# Designing a nanobody against a phage envelope protein

The target was a phage envelope protein from bacteria, possibly a single domain of it.

Target sequence: MFTLQQIDELHARLGKAKTLALYVRSLHAIGVEHYESYVADGHSEYFGKDGYTIVSPPVHNPLVIADVSQPESFLQHLRRHELGETGYMDMSRGLAESGIEKWSVDAVGMTMTFYDMAGNAMLVNEIS

Starting nanobody, numbered sequentially along the chain: QVQLVETGGGLVQPGGSLRLSCAASGFTFSDYIMGWARQVPGKGLEWVSYILPTGNTFYQDSVKGRFTISRDNAKSTVYLQMNSLKPEDTAVYYCATTDYGRGGLGSDDSWGQGTQVTVSS

In silico complex, binder last:
């Protein structure tokens, strides 16, 4: 069964946007089938076989997630971050202001989906 | 502008000790993962140790029990205490920093210029 320590070791080496595919494949190799990362405080939930679950602690003070999503603002903040123009916290603030609650990664299917507070899928990306 | 400056390298005999320091500037130090990697002659770059903003630490198996990473957020400095040094620890040691988000969307690493550690009789 995978541990938070194993995940943190992988994250420290591979947890970057440019290495996302290798990070997700490495998580799958230790038994993670999917995970969710929450914008408000940066915690993540990791899910494995047979209902095995671990939850990380928060990594920052809570951000307020806007009640009404702003799709164009969301995509702009994400695009700026993918281009290396912003760091993780600046991206997280932008996503929070744009109404994004979390992103979900399917490590089996290799997809990443961003959700608003109402559960709407705001973007689905293949992880390649 | 992110800057990382390593100091404390040098020549030491097997069994000896060194303490590396890395002074950081240009970012909010307390929010970042800090770490050490090394370039061993004739081999690729390999990670050595890192320390999370929470204080949790991780070590490559070959250095566990001999090396200790620590951080001083007030001084924006990360340290690597290296004890019981072996010839195979000979490398250029680099300080590095990366974002602390487990979701897979961290920024690229930033790196120092390195400090040489040589363990030889």
């Amino acid at each position: 069964m995978f541990t938070l320590q194993q995940i943190d070791e992988l994250h420290a080496r591979l947890g970057k946007a440019k290495t996302l595919a290798l990070y997700v494949r490495s998580l799958h190799a230790i038994g993670v089938e999917h995970y969710e990362s929450y914008v408000a405080d940066g915690h993540s939930e990791y899910f494995g076989k047979d209902g095995y679950t671990i939850v990380s602690p928060p990594v920052h003070n809570p951000l307020v997630i806007a009640d009404v999503s702003q799709p164009e603002s969301f995509l702009q903040h994400l695009r700026r971050h993918e281009l290396g123009e912003t760091g993780y916290m600046d991206m997280s603030r932008g996503l929070a202001e744009s109404g994004i609650e979390k992103w979900s990664v399917d490590a089996v299917g290799m997809t990443m989906t961003f959700y608003d507070m109402a559960g709407n899928a705001m973007l689905v990306n293949e992880i390649s | 502008q992110v800057q990382l400056v390593e100091t404390g390298g040098g020549l030491v005999q097997p069994g000896g000790s060194l303490r590396l320091s890395c002074a950081a500037s240009g970012f909010t130090f307390s929010d970042y993962i800090m770490g050490w990697a090394r370039q061993v002659p004739g081999k690729g770059l390999e990670w050595v140790s890192y320390i999370l903003p929470t204080g949790n630490t991780f070590y490559q198996d070959s250095v566990k029990g001999r090396f200790t990473i620590s951080r001083d957020n007030a001084k924006s400095t990360v340290y690597l205490q290296m004890n019981s040094l072996k010839p195979e620890d000979t490398a250029v040691y680099y300080c590095a920093t990366t974002d602390y988000g487990r979701g897979g969307l961290g920024s690229d690493d930033s790196w120092g210029q390195g400090t040489q550690v040589t363990v030889s009789s």

All the structures described here, and every gain, loss or tie in binding, were computed rather than measured.

## CDR3 and its surroundings

The first mutant had serine in place of the binder's Phe58, asparagine in place of Arg102, methionine in place of Gly103 and tyrosine in place of Gly106. The short version: likely far worse binding than the starting design, which remained the baseline. There, Phe58 lay against target Glu9 and Arg102 formed a salt bridge with target Asp8. Both glycines used their backbones, Gly103 hydrogen bonding to target Tyr35 and Trp103, and Gly106 to target Gly15 and Ala17. Larger side chains may have disturbed that close approach, but the mutant had no reliable pose, and no single mutation could be blamed.

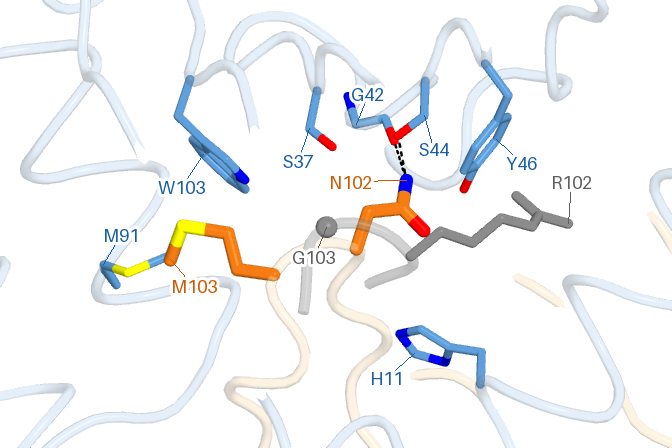
Asparagine in place of binder Arg102 and methionine in place of Gly103, with old side chains gray, new ones orange and target residues, including His11, Tyr46 and Trp103, blue. Each close-up shows one of several predicted models, with close polar atoms joined by dashes; some don't hold up in repeat predictions, and the text doesn't count them.

With phenylalanine in place of the binder's Leu105, binding was predicted to be better. The leucine had sat in a hydrophobic pocket formed by target Met91, Trp103, Met112 and Phe114. Phenylalanine kept those contacts and the backbone hydrogen bond to target His81, and added packing against Leu78 and His81, so the larger ring probably filled the pocket more completely. Nearby, binder Arg102 lost a backbone hydrogen bond to target Tyr23, but gained hydrogen bonds to target Tyr46 and Ser56 and contact with Val59. This mutant became the baseline.

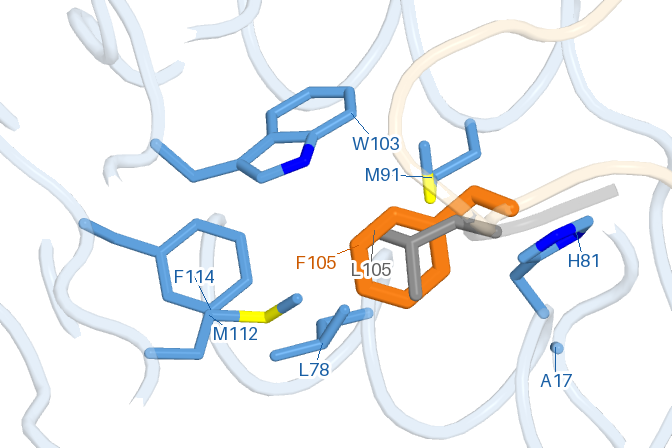
Phenylalanine in place of binder Leu105, among target Leu78, His81, Met91, Trp103, Met112 and Phe114.

Next came proline in place of the binder's Gly101 and Gly106, with phenylalanine in place of Arg102 and Gly104. As far as predicted binding went, the set was highly detrimental, and it was dropped. The three glycines had made backbone hydrogen bonds to target His11, Gly15 and Ala17, while the arginine had paired with target Asp8. No convincing complex emerged. Proline restricts the backbone and lacks an amide hydrogen, so the loop may have lost its bound shape, although the new rings could equally have crowded it.

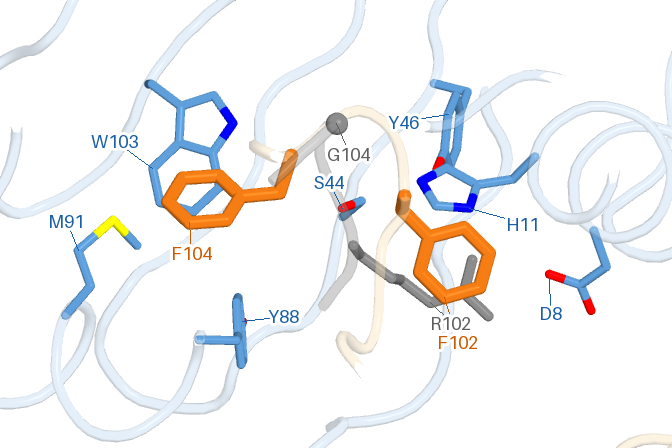
Phenylalanine in place of binder Arg102 and Gly104, with target Asp8, His11, Tyr88 and Trp103.

Tryptophan in place of the binder's Tyr100, valine in place of Phe105 and leucine in place of Ser107 were worth a look, because together they severely impaired modelled binding. In the baseline, which stood, Tyr100 rested on target His11 and Val59, Phe105 filled the pocket, and Ser107 only grazed the target. The mutant could not be placed with confidence. Short, branched valine would plausibly leave much of the pocket empty, though it was not tested alone.

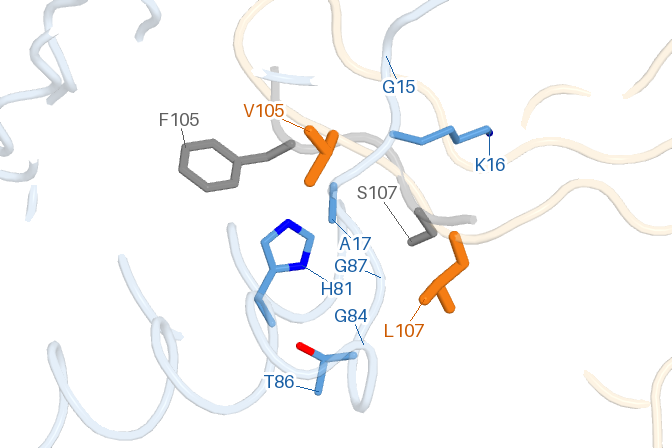
Valine in place of binder Phe105 and leucine in place of Ser107, with target Lys16, His81, Thr86 and Gly87.

Binding was evaluated for leucine in place of the binder's Asp99, isoleucine in place of Arg102, threonine in place of Ser107 and glutamine in place of Asp109, which together hurt it badly in the prediction. The mutations removed the charges behind the salt bridges to target Asp8 and Lys16, along with the side chain that hydrogen bonded to the backbone of target Tyr88. Losing these polar contacts at once may have been too much, but there was no dependable structure to check. The baseline was kept.

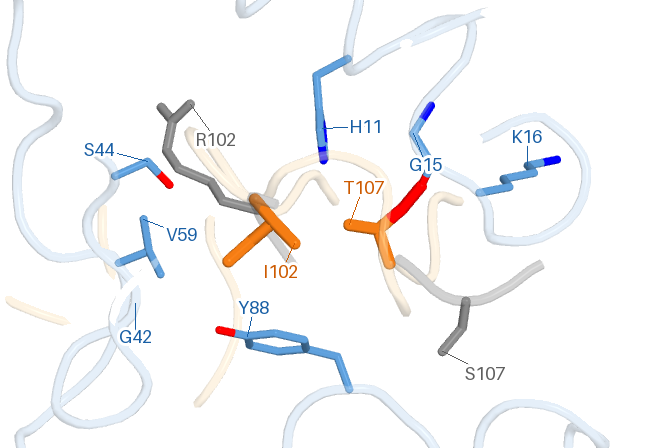
Isoleucine in place of binder Arg102 and threonine in place of Ser107, with target His11, Lys16, Val59 and Tyr88.

## CDR2, CDR3 and the target's N-terminal helix

The short version for histidine in place of the binder's Phe58: likely far worse binding, so it was not carried forward. The phenyl ring had covered Gln5, Asp8 and Glu9 on the target's helix, whereas histidine made no lasting contact. Binder Tyr50, Leu52 and Tyr100 also came away from target Ala12, Asp8 and His11, respectively, while binder Asp31 picked up target Met89 and a salt bridge to Arg93. This suggested that the more polar ring packed poorly on the helix and let the nanobody shift.

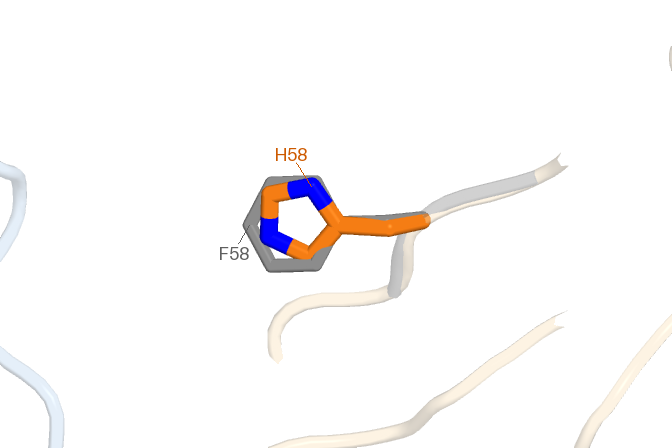
Histidine in place of binder Phe58, with the old binder laid onto the new pose and no target residue within drawing range.

With glycine in place of the binder's Tyr50, leucine in place of Gly101 and Phe105, and glutamate in place of Asp108, binding was expected to be far poorer. Tyr50 had leaned on target Ala12 and Arg13, Gly101 had hydrogen bonded to target His11, and Asp108 had paired with target Lys18. The mutant gave no trustworthy pose. Removing a side chain from the helix contact while returning to the smaller pocket residue probably contributed, and the baseline stayed.

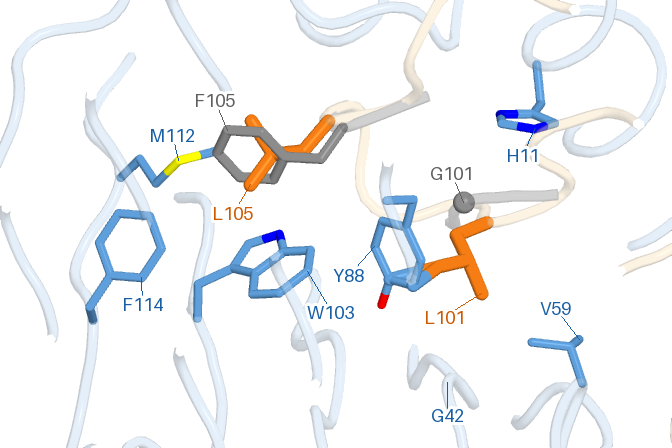
Leucine in place of binder Phe105 and Gly101, with target His11, Val59, Trp103 and Phe114.

Another mutant carried lysine in place of the binder's Tyr50, tyrosine in place of Asn56 and arginine in place of Gly104. For computed binding it was strongly detrimental, and it was discarded. Asn56 had only brushed target Asp8, but Gly104 had shared a backbone hydrogen bond with target Ala17. Arginine may not have fitted there, and lysine would have brought positive charge near target Arg13. With the binding mode unresolved, both ideas remained conjecture.

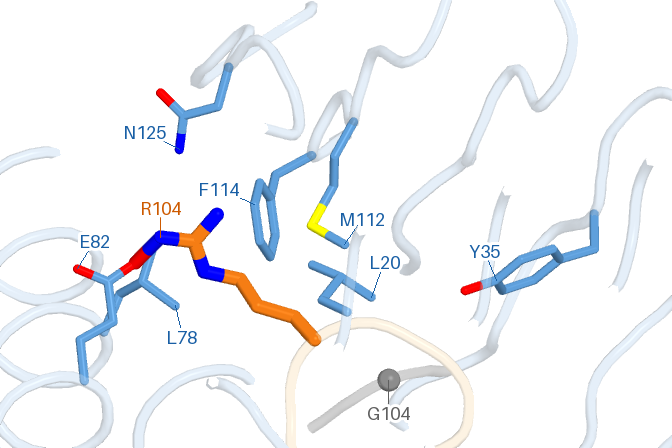
Arginine in place of binder Gly104, with target Leu20, Tyr35, Leu78, Glu82 and Phe114.

Valine in place of the binder's Leu52, tryptophan in place of Phe105 and glutamate in place of Ser107 deserved a look, because they greatly weakened predicted binding. Leu52 had touched target Asp8, and Ser107 had made only glancing contacts. Tryptophan might have been too large for the pocket that held phenylalanine, but no credible complex was available to separate that from the other mutations. The baseline was unchanged.

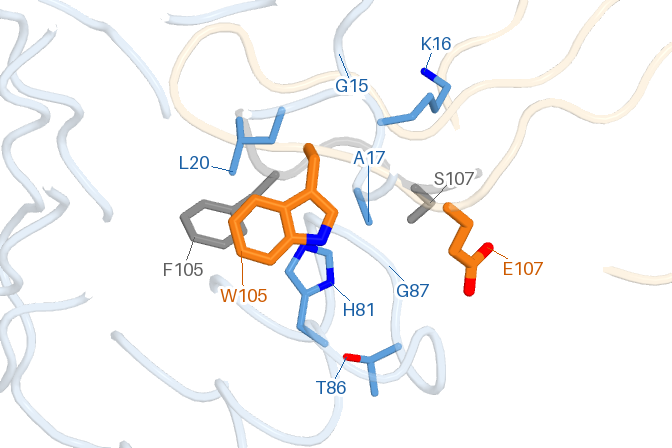
Tryptophan in place of binder Phe105 and glutamate in place of Ser107, with target Lys16, Leu20, His81 and Thr86.

Binding was then computed for methionine in place of the binder's Tyr50, proline in place of Arg102 and asparagine in place of Gly106, which together helped it greatly. Methionine kept the packing on target Ala12 and Arg13. Proline gave up the arginine's salt bridge and hydrogen bonds and settled against target Gly42, Val59 and Tyr88. Asparagine lost the backbone bond to target Ala17 but kept the one to Gly15, added hydrogen bonds to His11 and Gly15, and packed against Gly15 and Lys16. Binder Gly104 also switched its backbone bond from target Ala17 to His11.

Proline may have stiffened the loop in a useful shape while asparagine tied it to the end of the helix, although their shares could not be separated. The arginine's salt bridge was evidently dispensable in this setting. All three mutations entered the baseline.

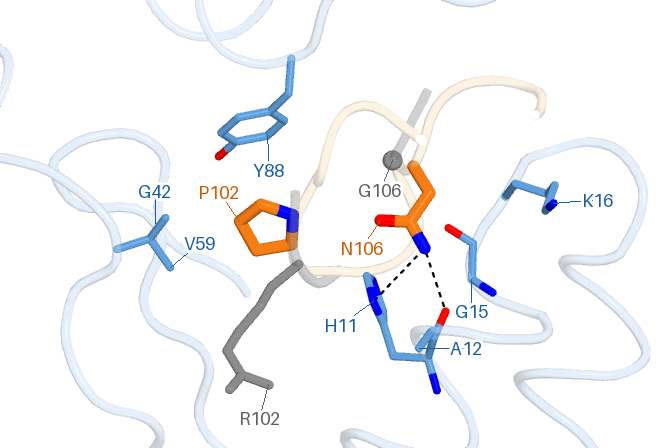
Proline in place of binder Arg102 and asparagine in place of Gly106, with target His11, Gly15, Gly42, Val59 and Tyr88.

## The flanks of CDR3

The short version for threonine in place of the binder's Ser107: likely no real change in binding. Both residues merely skimmed target Lys16, His81, Thr86 and Gly87, so the extra methyl group apparently had little to engage. The baseline kept its serine.

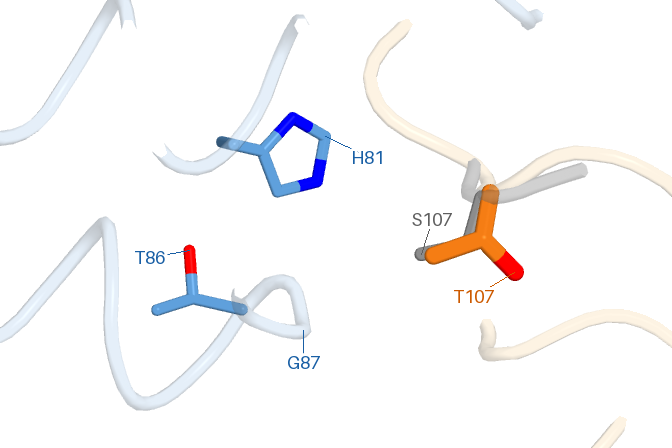
Threonine in place of binder Ser107, beside target His81, Thr86 and Gly87.

With serine in place of the binder's Met50, valine in place of Asn56, arginine in place of Tyr100 and asparagine in place of Asp109, binding was predicted to be much poorer. Met50 and Tyr100 had packed along the target's helix, Asn56 by now hydrogen bonded to target Asp8, and Asp109 had paired with target Lys16. The mutant found no well-defined position, perhaps because contacts were weakened in several places together, and it was set aside.

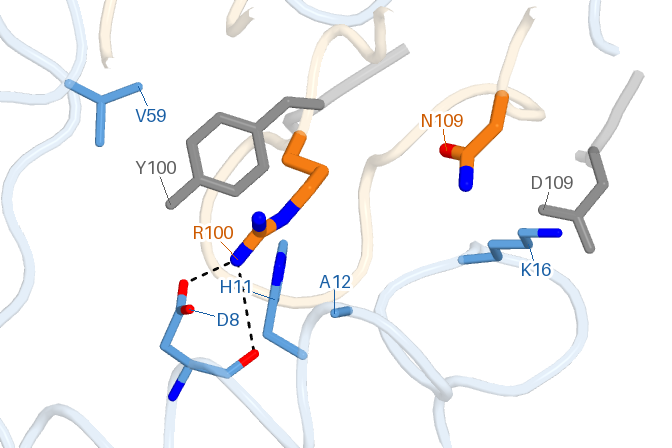
Arginine in place of binder Tyr100 and asparagine in place of Asp109, with target Asp8, His11, Lys16 and Val59.

As far as modelled binding went, glutamine in place of the binder's Tyr100 was very detrimental. This mutation alone left the complex without a reliable pose. Tyrosine had lain against target His11 and Val59, and a flexible, polar side chain probably could not replace its broad ring. Tyr100 stayed in the baseline.

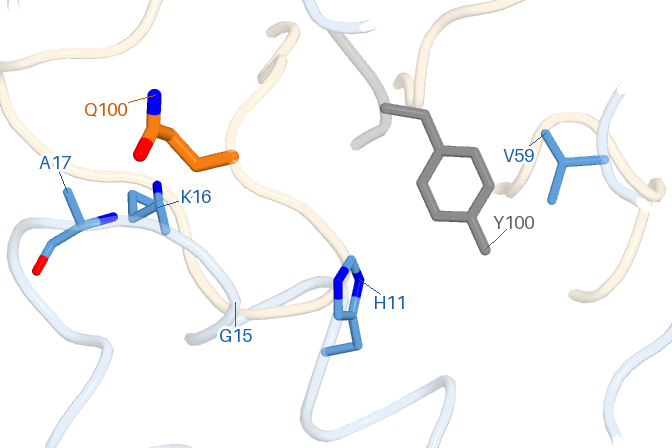
Glutamine in place of binder Tyr100, with the mutant laid onto the earlier design's pose near target His11, Gly15 and Val59.

## The three CDRs around the helix

Leucine in place of the binder's Ile33, isoleucine in place of Leu52, methionine in place of Phe58 and serine in place of Asp99 were worth a look, because together they improved predicted binding. Leu33 still touched target Ala12, Ile52 still touched target Asp8, and Ser99 preserved the hydrogen bond to the backbone of target Tyr88. Met58 retained target Asp8 and Glu9 and traded Gln5 for Ala12. Set beside the histidine result, this suggested that position 58 needed hydrophobic character more than a ring.

Elsewhere, binder Asp31 reached target Met89, binder Thr54 reached target Pro57, and binder Asn56 gained a hydrogen bond to target Gln5, while binder Met50 lost target Arg13. The benefit may have come from a small reseating of the loops, and no mutation could take individual credit. All four joined the baseline.

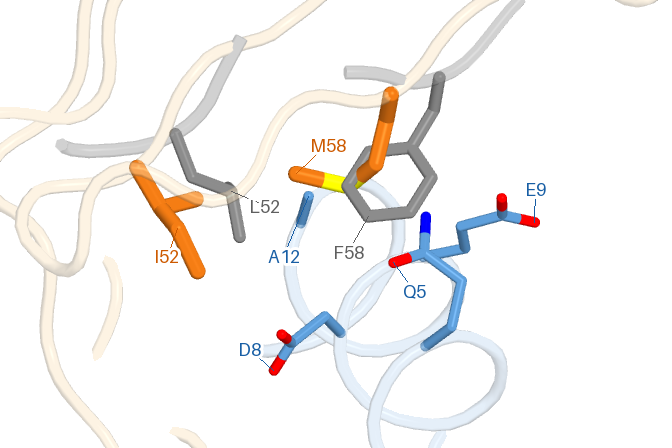
Methionine in place of binder Phe58 and isoleucine in place of Leu52, with target Gln5, Asp8, Glu9 and Ala12.

Binding was estimated for phenylalanine in place of the binder's Tyr100, aspartate in place of Pro102 and leucine in place of Gly103, which together hurt it severely. Phenylalanine removed only a hydroxyl, but aspartate put a charge where proline had packed on target Val59 and Tyr88. Leucine added bulk where the backbone had bonded to target His11, Tyr35 and Trp103. Any of these could have been responsible, since the mutant's placement was uncertain. The baseline held.

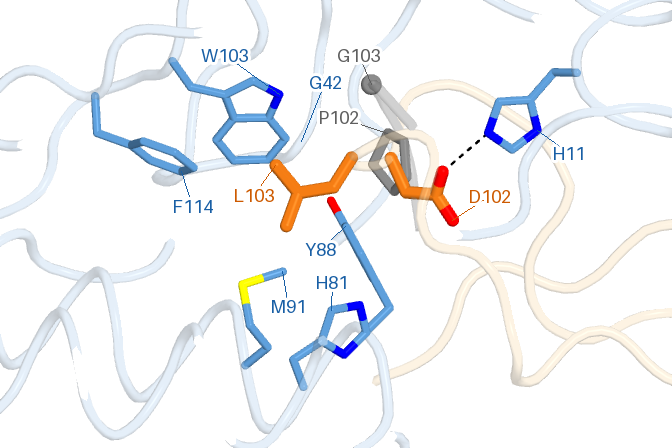
Leucine in place of binder Gly103 and aspartate in place of Pro102, with target His11, Gly42, Tyr88 and Trp103.

The short version for histidine in place of the binder's Tyr100: likely far worse binding. No dependable complex was found, and tyrosine was retained. Histidine is aromatic but smaller and more polar, so the surface formed by target His11 and Val59 seemed to need more than just any ring.

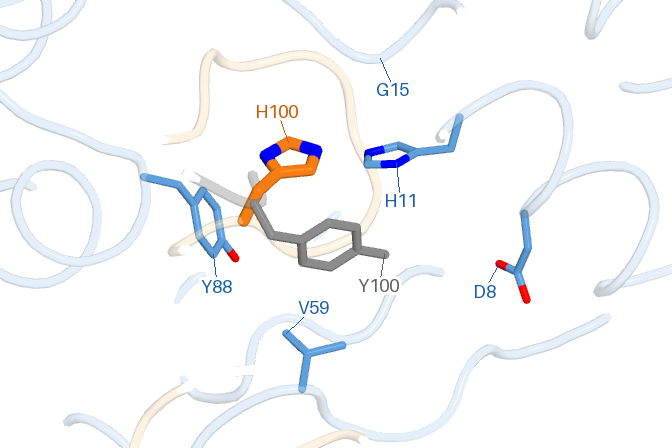
Histidine in place of binder Tyr100, with target Asp8, His11, Val59 and Tyr88.

## The whole interface

The best design overall combined Leu33, Met50, Ile52, Met58, Ser99, Pro102, Phe105 and Asn106. It was predicted to bind far better than the starting nanobody, and its interface was modelled with confidence.

Final sequence: QVQLVETGGGLVQPGGSLRLSCAASGFTFSDYLMGWARQVPGKGLEWVSMIIPTGNTMYQDSVKGRFTISRDNAKSTVYLQMNSLKPEDTAVYYCATTSYGPGGFNSDDSWGQGTQVTVSS

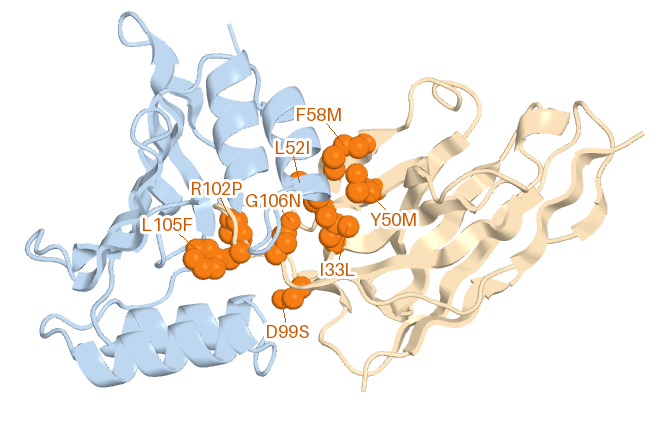
The whole final complex, with the target pale blue, the binder pale orange and side chains that differ from the start as orange spheres.

The predictions favored a binder anchored by two aromatic residues in CDR3, both supported by single mutations. Phenylalanine at 105 suited the target's hydrophobic pocket better than leucine, and tyrosine at 100 suited target His11 and Val59 far better than glutamine or histidine. Around them, the favored loop had proline at 102 for packing, asparagine at 106 for hydrogen bonding, and glycines at 101, 103 and 104 that brought the backbone up to target His11. It also kept a small hydrogen-bonding residue at 99 and an aspartate at 109 facing target Lys16, though these preferences rested on grouped mutations.

Along the target's helix, the predictions favored hydrophobic side chains at binder positions 33, 50, 52 and 58, with Asn56 supplying hydrogen bonds. They argued most directly against histidine at 58 and smaller polar residues at 100, and more tentatively against valine or tryptophan at 105 and against replacing the glycines at 101, 103 and 104.